Designing a nanobody against HypA

This site on the archaeal hydrogenase maturation factor HypA poses a mixed chemical problem. A binder has to cover a largely helical patch of greasy side chains while accommodating the glutamates and other polar groups around it.

The target sequence is: MIHELQIASNLMQAVLEAAAGYDGVKKVEEVHLSIGRLTFVGEEQLRFCWQAVTEERELLKGSKLVISEEEVKVKCTSCGYQGDLEVKEDPLYHYMLPAFACPGCGSKVEIESGMGIMVRNVKLMVEDPEDDGDG

The starting nanobody is: QVQLVESGGGLVQAGGSLRLSCAASGFTGRIYIMYWYRQAPGKEREWVAAIAWRSGSTEYADSVKGRFTISRDNAKNTVYLQMNSLKPEDTAVYYCYVYSLGSYWGQGTQVTVSA

Predicted structure:
């Protein structure tokens, strides 16, 4: 929960800065983000935190997080395997980190994706005083 | 000076109830969420419950859902944790936490649940 609040706060600042680069922005409607599976971010918790940090900012109030999940991709420097690493959610293994072993040789792998949080795009509502058409 | 002061801990038998309080004072920054955490001996501190300060929306860890209730009194800057149907595994030091221009922890209050 602290993790998600810090993420939401940082995300809010990034979105505010991005929106400041456009003229006539009235509202941020949607924030589209990709969340890596190895972050273990709770989506429900992140949405709770987002609402809390944005509630008093008119530009962001009522905005939605549109979340997609980024799969884990790995590279083995021992045998040259490159590809996915399946992260299974088993009740017995919920308290264990996924094994980062190469499926081909069992050596330690290097993680190439699945650990990040990235804003993909932001849907804005802009001021339309003359129907400029360019938006 | 920012202060978080917990109270209401104690010794209770399994199946019993306790109500914890956390009085907050001295905050100059914006408070978004107030939290309860707990730490059992030899374990990492774990999240228990959260309440959004303005809206009153709540979230709970799965281990306490249906047994614990977080609430707040905005006029008193106080958050509460009503703990019902207590189990020995609920034995821990319970901490109040706020993130506002920094991380602020209370001193903690001990809850001990005997079999």
């Amino acid at each position: 929960m602290i993790h998600e609040l810090q993420i939401a706060s940082n995300l809010m600042q990034a979105v505010l800065e991005a929106a400041a680069g456009y003229d006539g922005v009235k509202k941020v409607e949607e924030v589209h983000l990709s969340i890596g599976r190895l972050t273990f971010v709770g989506e429900e918790q992140l949405r709770f935190c987002w609402q809390a940090v944005t509630e008093e900012r008119e530009l962001l109030k009522g905005s939605k997080l549109v979340i997609s999940e980024e799969e884990v991709k790995v590279k083995c420097t021992s045998c040259g395997y490159q590809g996915d690493l399946e992260v299974k959610e088993d009740p017995l293994y919920h308290y264990m980190l996924p094994a980062f072993a190469c499926p081909g040789c069992g050596s330690k792998v290097e993680i190439e994706s699945g650990m990040g949080i990235m804003v993909r795009n932001v849907k804005l509502m802009v001021e339309d005083p003359e129907d400029d058409g360019d938006g | 000076q920012v202060q978080l002061v917990e109270s209401g801990g104690g010794l209770v038998q399994a199946g019993g109830s306790l109500r914890l309080s956390c009085a907050a004072s001295g905050f100059t920054g914006r408070i978004y969420i107030m939290y309860w955490y707990r730490q059992a001996p030899g374990k990492e501190r774990e999240w228990v419950a959260a309440i959004a300060w303005r809206s009153g929306s709540t979230e709970y860890a799965d281990s306490v859902k249906g047994r614990f209730t977080i609430s707040r009194d905005n006029a008193k800057n106080t958050v509460y944790l009503q703990m019902n149907s207590l189990k020995p595994e609920d034995t821990a030091v319970y901490y109040c936490y706020v993130y506002s221009l920094g991380s602020y922890w209370g001193q903690g209050t001990q809850v001990t649940v005997s079999a």

Structures and outcomes alike are computed rather than measured, reflecting how a prediction rates each variant's interface. Residues are numbered sequentially along each chain, not by an antibody scheme. Each trial alters the template, meaning the best design so far, in its binding loops (CDRs) or framework.

What does Y35→F in CDR1 do to binding? Predicted binding becomes stronger. The tyrosine rests against target M1 and L5, and the phenylalanine keeps both and adds I2, although binder Y32 loses touch with target A52 and V53. Shedding the hydroxyl probably suits this nonpolar cluster. F35 enters the template.

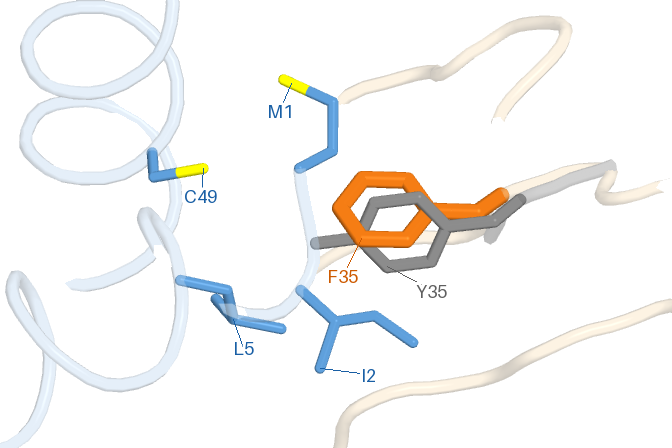
Y35→F beside target M1, I2, L5 and C49, with the old side chain gray, the new one orange and target residues blue. Each close-up shows one of several predicted models, with close polar atoms joined by dashes; only those that persist from model to model count as bonds in the text.

Does A50→I in CDR2 at least match the template? No, it is predicted to fall far short. The alanine sits against target F48, whereas the variant cannot be placed reliably on the target. There may be too little room for a larger, branched side chain, and A50 stays.

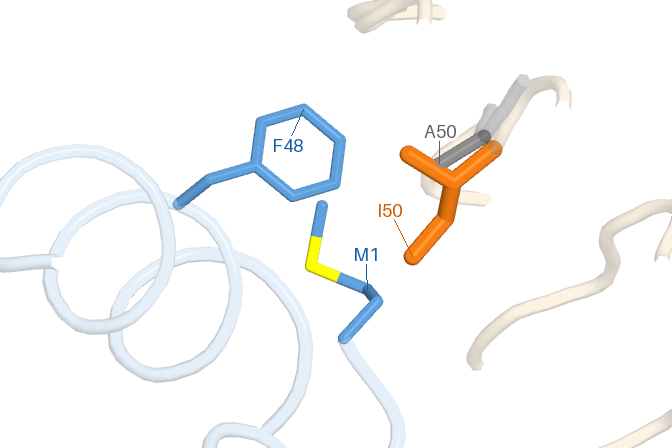
A50→I with target M1 and F48.

Is S55→H in CDR2 worth making for tighter binding? No, it is expected to bind worse. The serine only grazes target E55, while the histidine forms a hydrogen bond to it. That apparent gain does not explain the decline, and the template keeps S55.

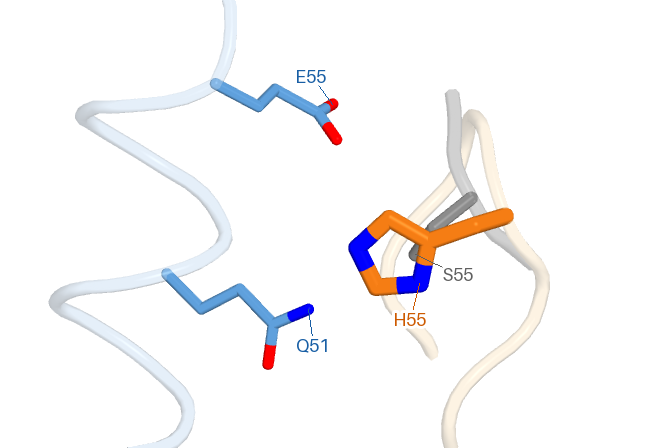
S55→H with target Q51 and E55.

What follows from combining A50→W, R54→Y and E59→W in CDR2? Predicted binding becomes far weaker, and the set is dropped. In the template, A50 and E59 touch target F48, while R54 lies against target E55 and forms a salt bridge with E56. The variant has no dependable bound structure. Two tryptophans may crowd F48, and tyrosine cannot make the salt bridge, but no single substitution can be blamed.

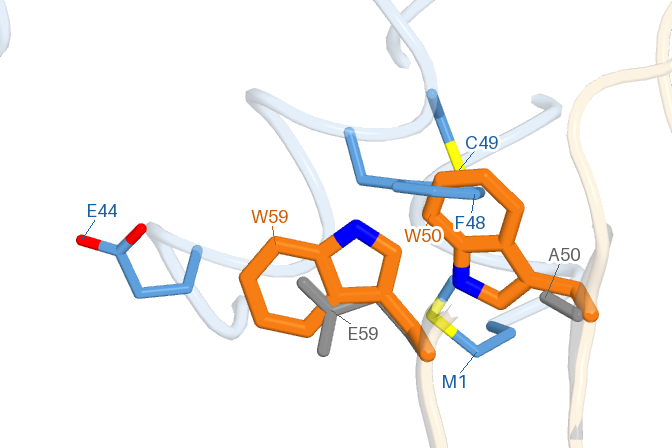
A50→W and E59→W, laid onto the template's pose, with target M1, E44, F48 and C49.

Is S55→R in CDR2 as good as the template? No, its predicted binding is weaker. The serine's faint contact with target E55 gives way to a complex too uncertain to interpret, even though arginine might seem a natural partner for glutamate. Since histidine also loses ground, this position may prefer a small residue, and serine remains.

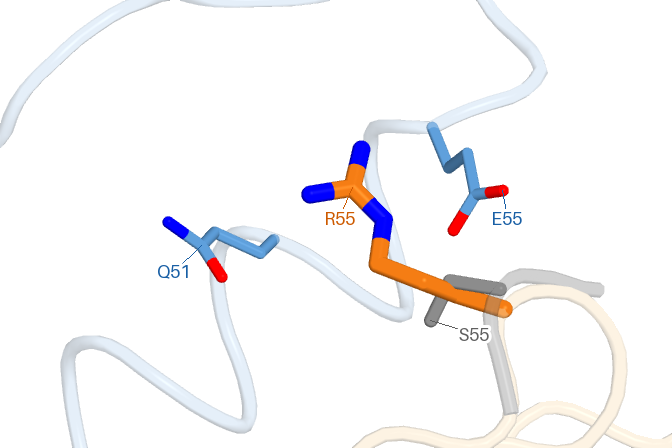
S55→R with target Q51 and E55.

Would E59→L in CDR2 merit synthesis as a tighter binder? Probably yes, since modelled binding improves. The glutamate touches only target F48, whereas the leucine fits against M1, E44, Q45 and F48. A nonpolar side chain plausibly covers this patch better and avoids placing a negative charge near target E44. The gain comes despite the loss of the salt bridge between binder R54 and target E56. L59 is carried forward.

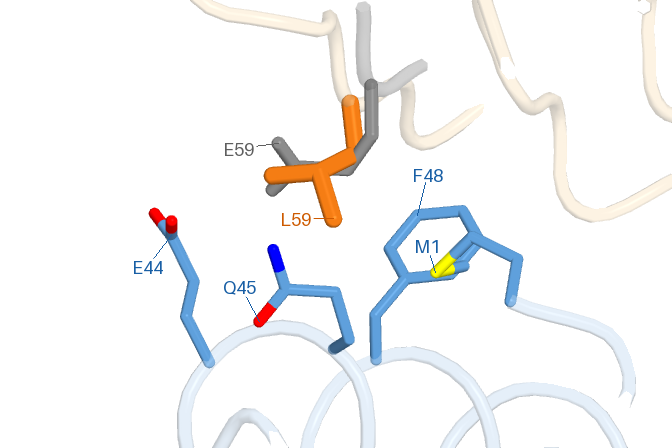
E59→L with target M1, E44, Q45 and F48.

How do R30→S and Y32→L in CDR1, together with S103→G in CDR3, affect binding? They strengthen it in the prediction. Position 30 trades packing and a salt bridge with target E56 for a hydrogen bond, and L32 leans on E56 as the tyrosine does. Position 103 makes no lasting target contact in either form. These contacts neither explain the gain nor single out its source, and all three substitutions join the template.

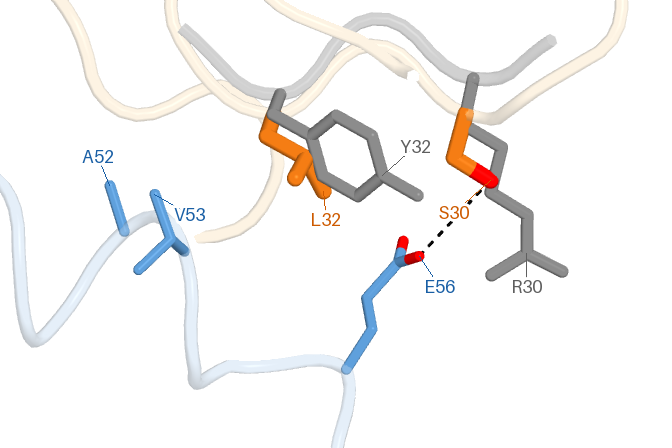
Y32→L and R30→S with target A52, V53 and E56.

Does a variant with S30→R and I33→V in CDR1 and R54→S in CDR2 keep up with the template? Yes, its predicted binding is about equal. R30 restores the salt bridge to target E56, while V33 keeps target L5 and F48 but loses A52. S54 still touches target E55 and E56, adds hydrogen bonds to both and removes a positive charge near target K61. Elsewhere, binder S55 gains hydrogen bonds to target E55, and binder Y99 parts from target V53. Gains and losses may cancel, and the template is unchanged.

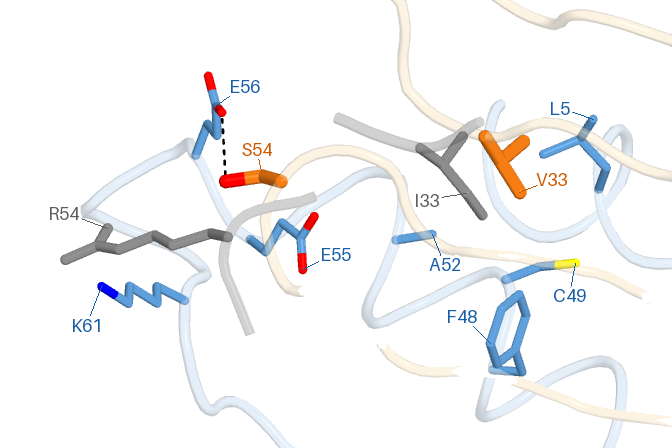
I33→V and R54→S with target L5, F48, C49, A52, E55, E56 and K61.

Is A52→I in the binder's CDR2 worth synthesizing for a firmer hold? Probably not, as computed binding stays about the same. The alanine touches target F48, and the isoleucine also reaches target Q51 and A52, but binder Y99 loses target V53. The added packing may merely offset that loss, and the substitution is not kept.

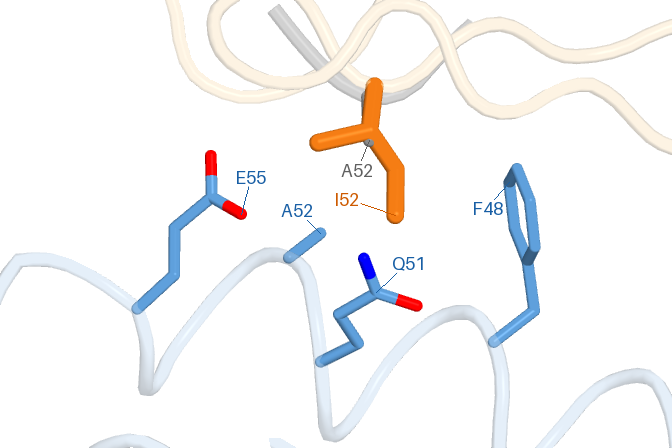
Binder A52→I with target F48, Q51, A52 and E55.

What is the consequence of T58→M in CDR2? Essentially none is predicted. Threonine and methionine both just brush target F48, so the longer chain seems to find nothing more to cover. T58 stays.

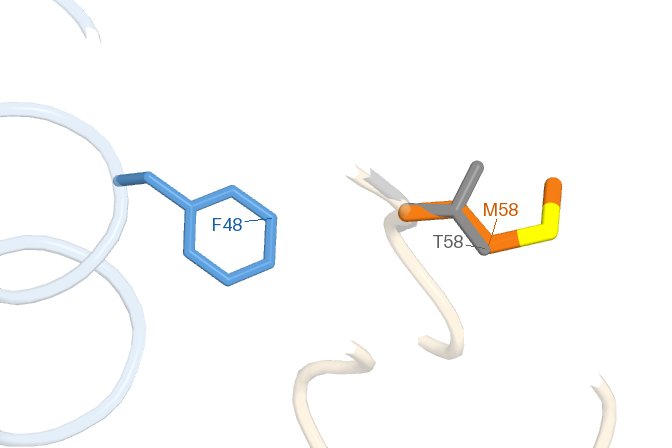
T58→M with target F48.

Does L101→G in CDR3 meet the template's standard? Yes, it is predicted to match it, though it is not adopted. Neither residue holds a steady contact with the target, which probably explains why the side chain can go at little cost.

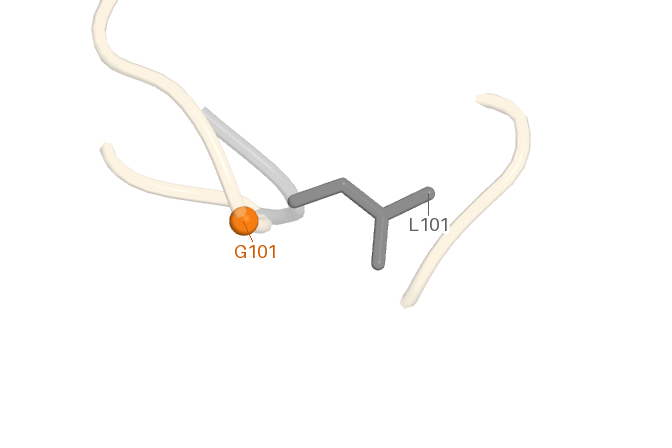
L101→G, with no target residue close enough to be drawn.

Should S57→K in CDR2 be made if tighter binding is the goal? Probably not, because modelled binding looks unchanged. The serine skims target F48, whereas the lysine lies against target Q51 and hydrogen-bonds to it. Such a bond may gain little over bonding to water, and the template retains S57.

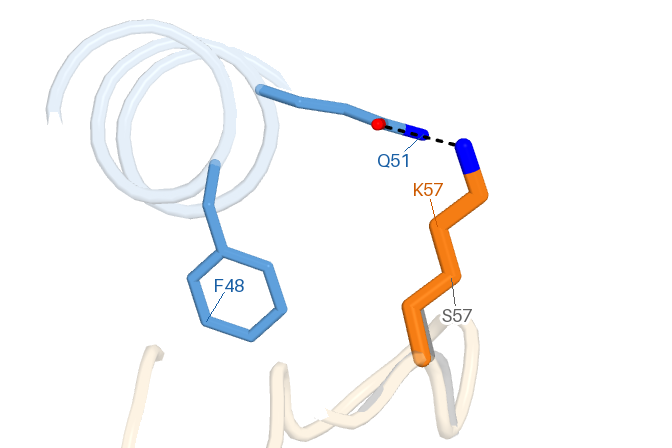
S57→K with target F48 and Q51.

What difference does T58→S in CDR2 make? Predicted binding is about the same. Serine, like threonine, makes only glancing contact with target F48, so the missing methyl group appears unimportant. The template stands.

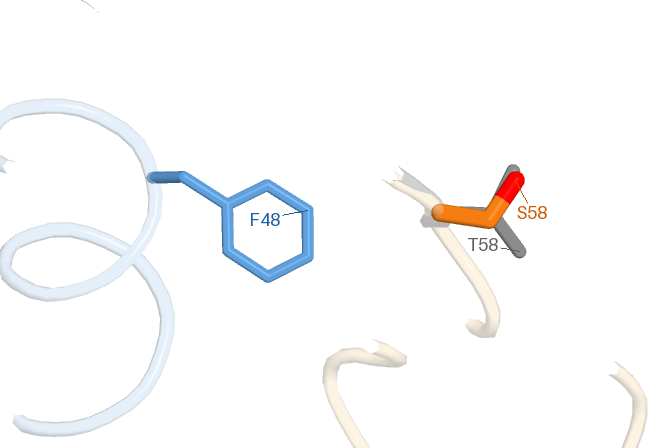
T58→S with target F48.

Does the framework substitution Y97→D clear the bar set by the template? No, it is predicted to bind far worse. The tyrosine presses on target I2, while the aspartate has no stable target contact. Binder F35 also loses I2, and binder Y37 loses its hydrogen bond to the backbone of target M1. Replacing a ring with a short, charged group probably unsettles the cluster around the target's N-terminus. Y97 is retained.

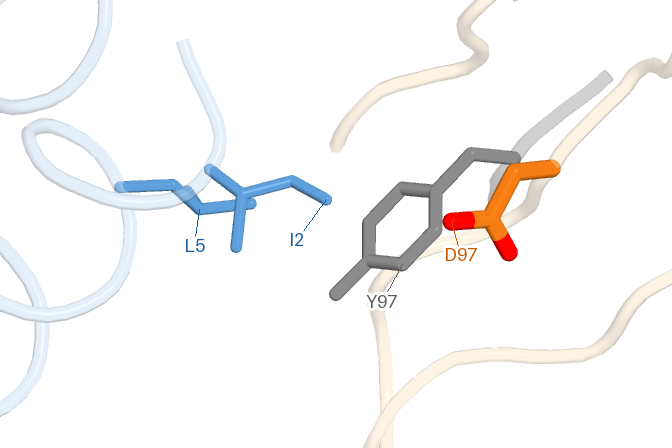
Y97→D with target I2 and L5.

Is T58→V in CDR2 worth making to tighten binding? Probably not, since the prediction hardly moves. Valine replaces the hydroxyl with a methyl group and, like threonine, scarcely reaches target F48. As with methionine and serine, the side chain seems too peripheral to matter, and T58 remains.

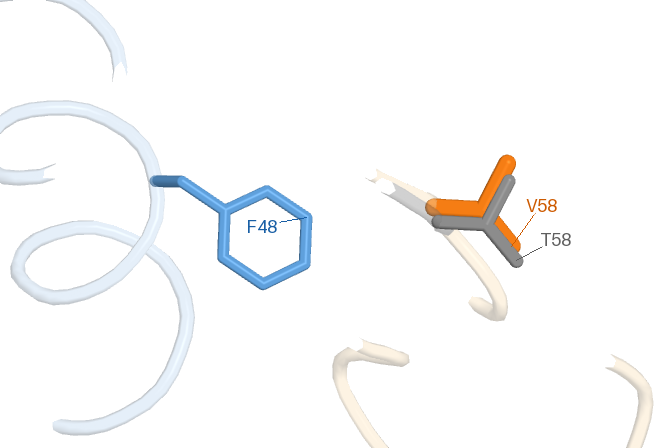
T58→V with target F48.

The best design overall carries Y35→F, E59→L, R30→S, Y32→L and S103→G. It is predicted to bind far better than the starting nanobody, with moderate confidence in the modelled interface.

Its sequence is: QVQLVESGGGLVQAGGSLRLSCAASGFTGSILIMFWYRQAPGKEREWVAAIAWRSGSTLYADSVKGRFTISRDNAKNTVYLQMNSLKPEDTAVYYCYVYSLGGYWGQGTQVTVSA

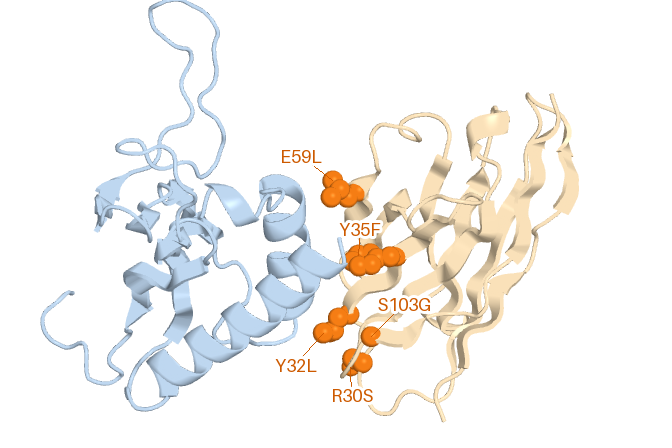
The final complex, with the target pale blue, the binder pale orange and side chains that differ from the start as orange spheres.

The predictions favor a binder that covers two nonpolar patches. At the target's N-terminus, binder F35, Y37, W47, Y97, Y99 and W105 set aromatic rings against M1, I2 and L5, with hydrogen bonds from Y37 to the target backbone and from Y99 to target S9. Around target F48, the favored arrangement is a small residue at binder position 50, leucine rather than glutamate at 59, and aliphatic side chains at 33 and 52. Binder S30, L32 and R54 meet the acidic edge at target E55 and E56, where extra hydrogen bonds or salt bridges bring no dependable predicted gain. Binder positions 57, 58 and 101 tolerate the substitutions tried. The predictions argue against bulk at 50, histidine or arginine at 55, and aspartate in place of the ring at 97.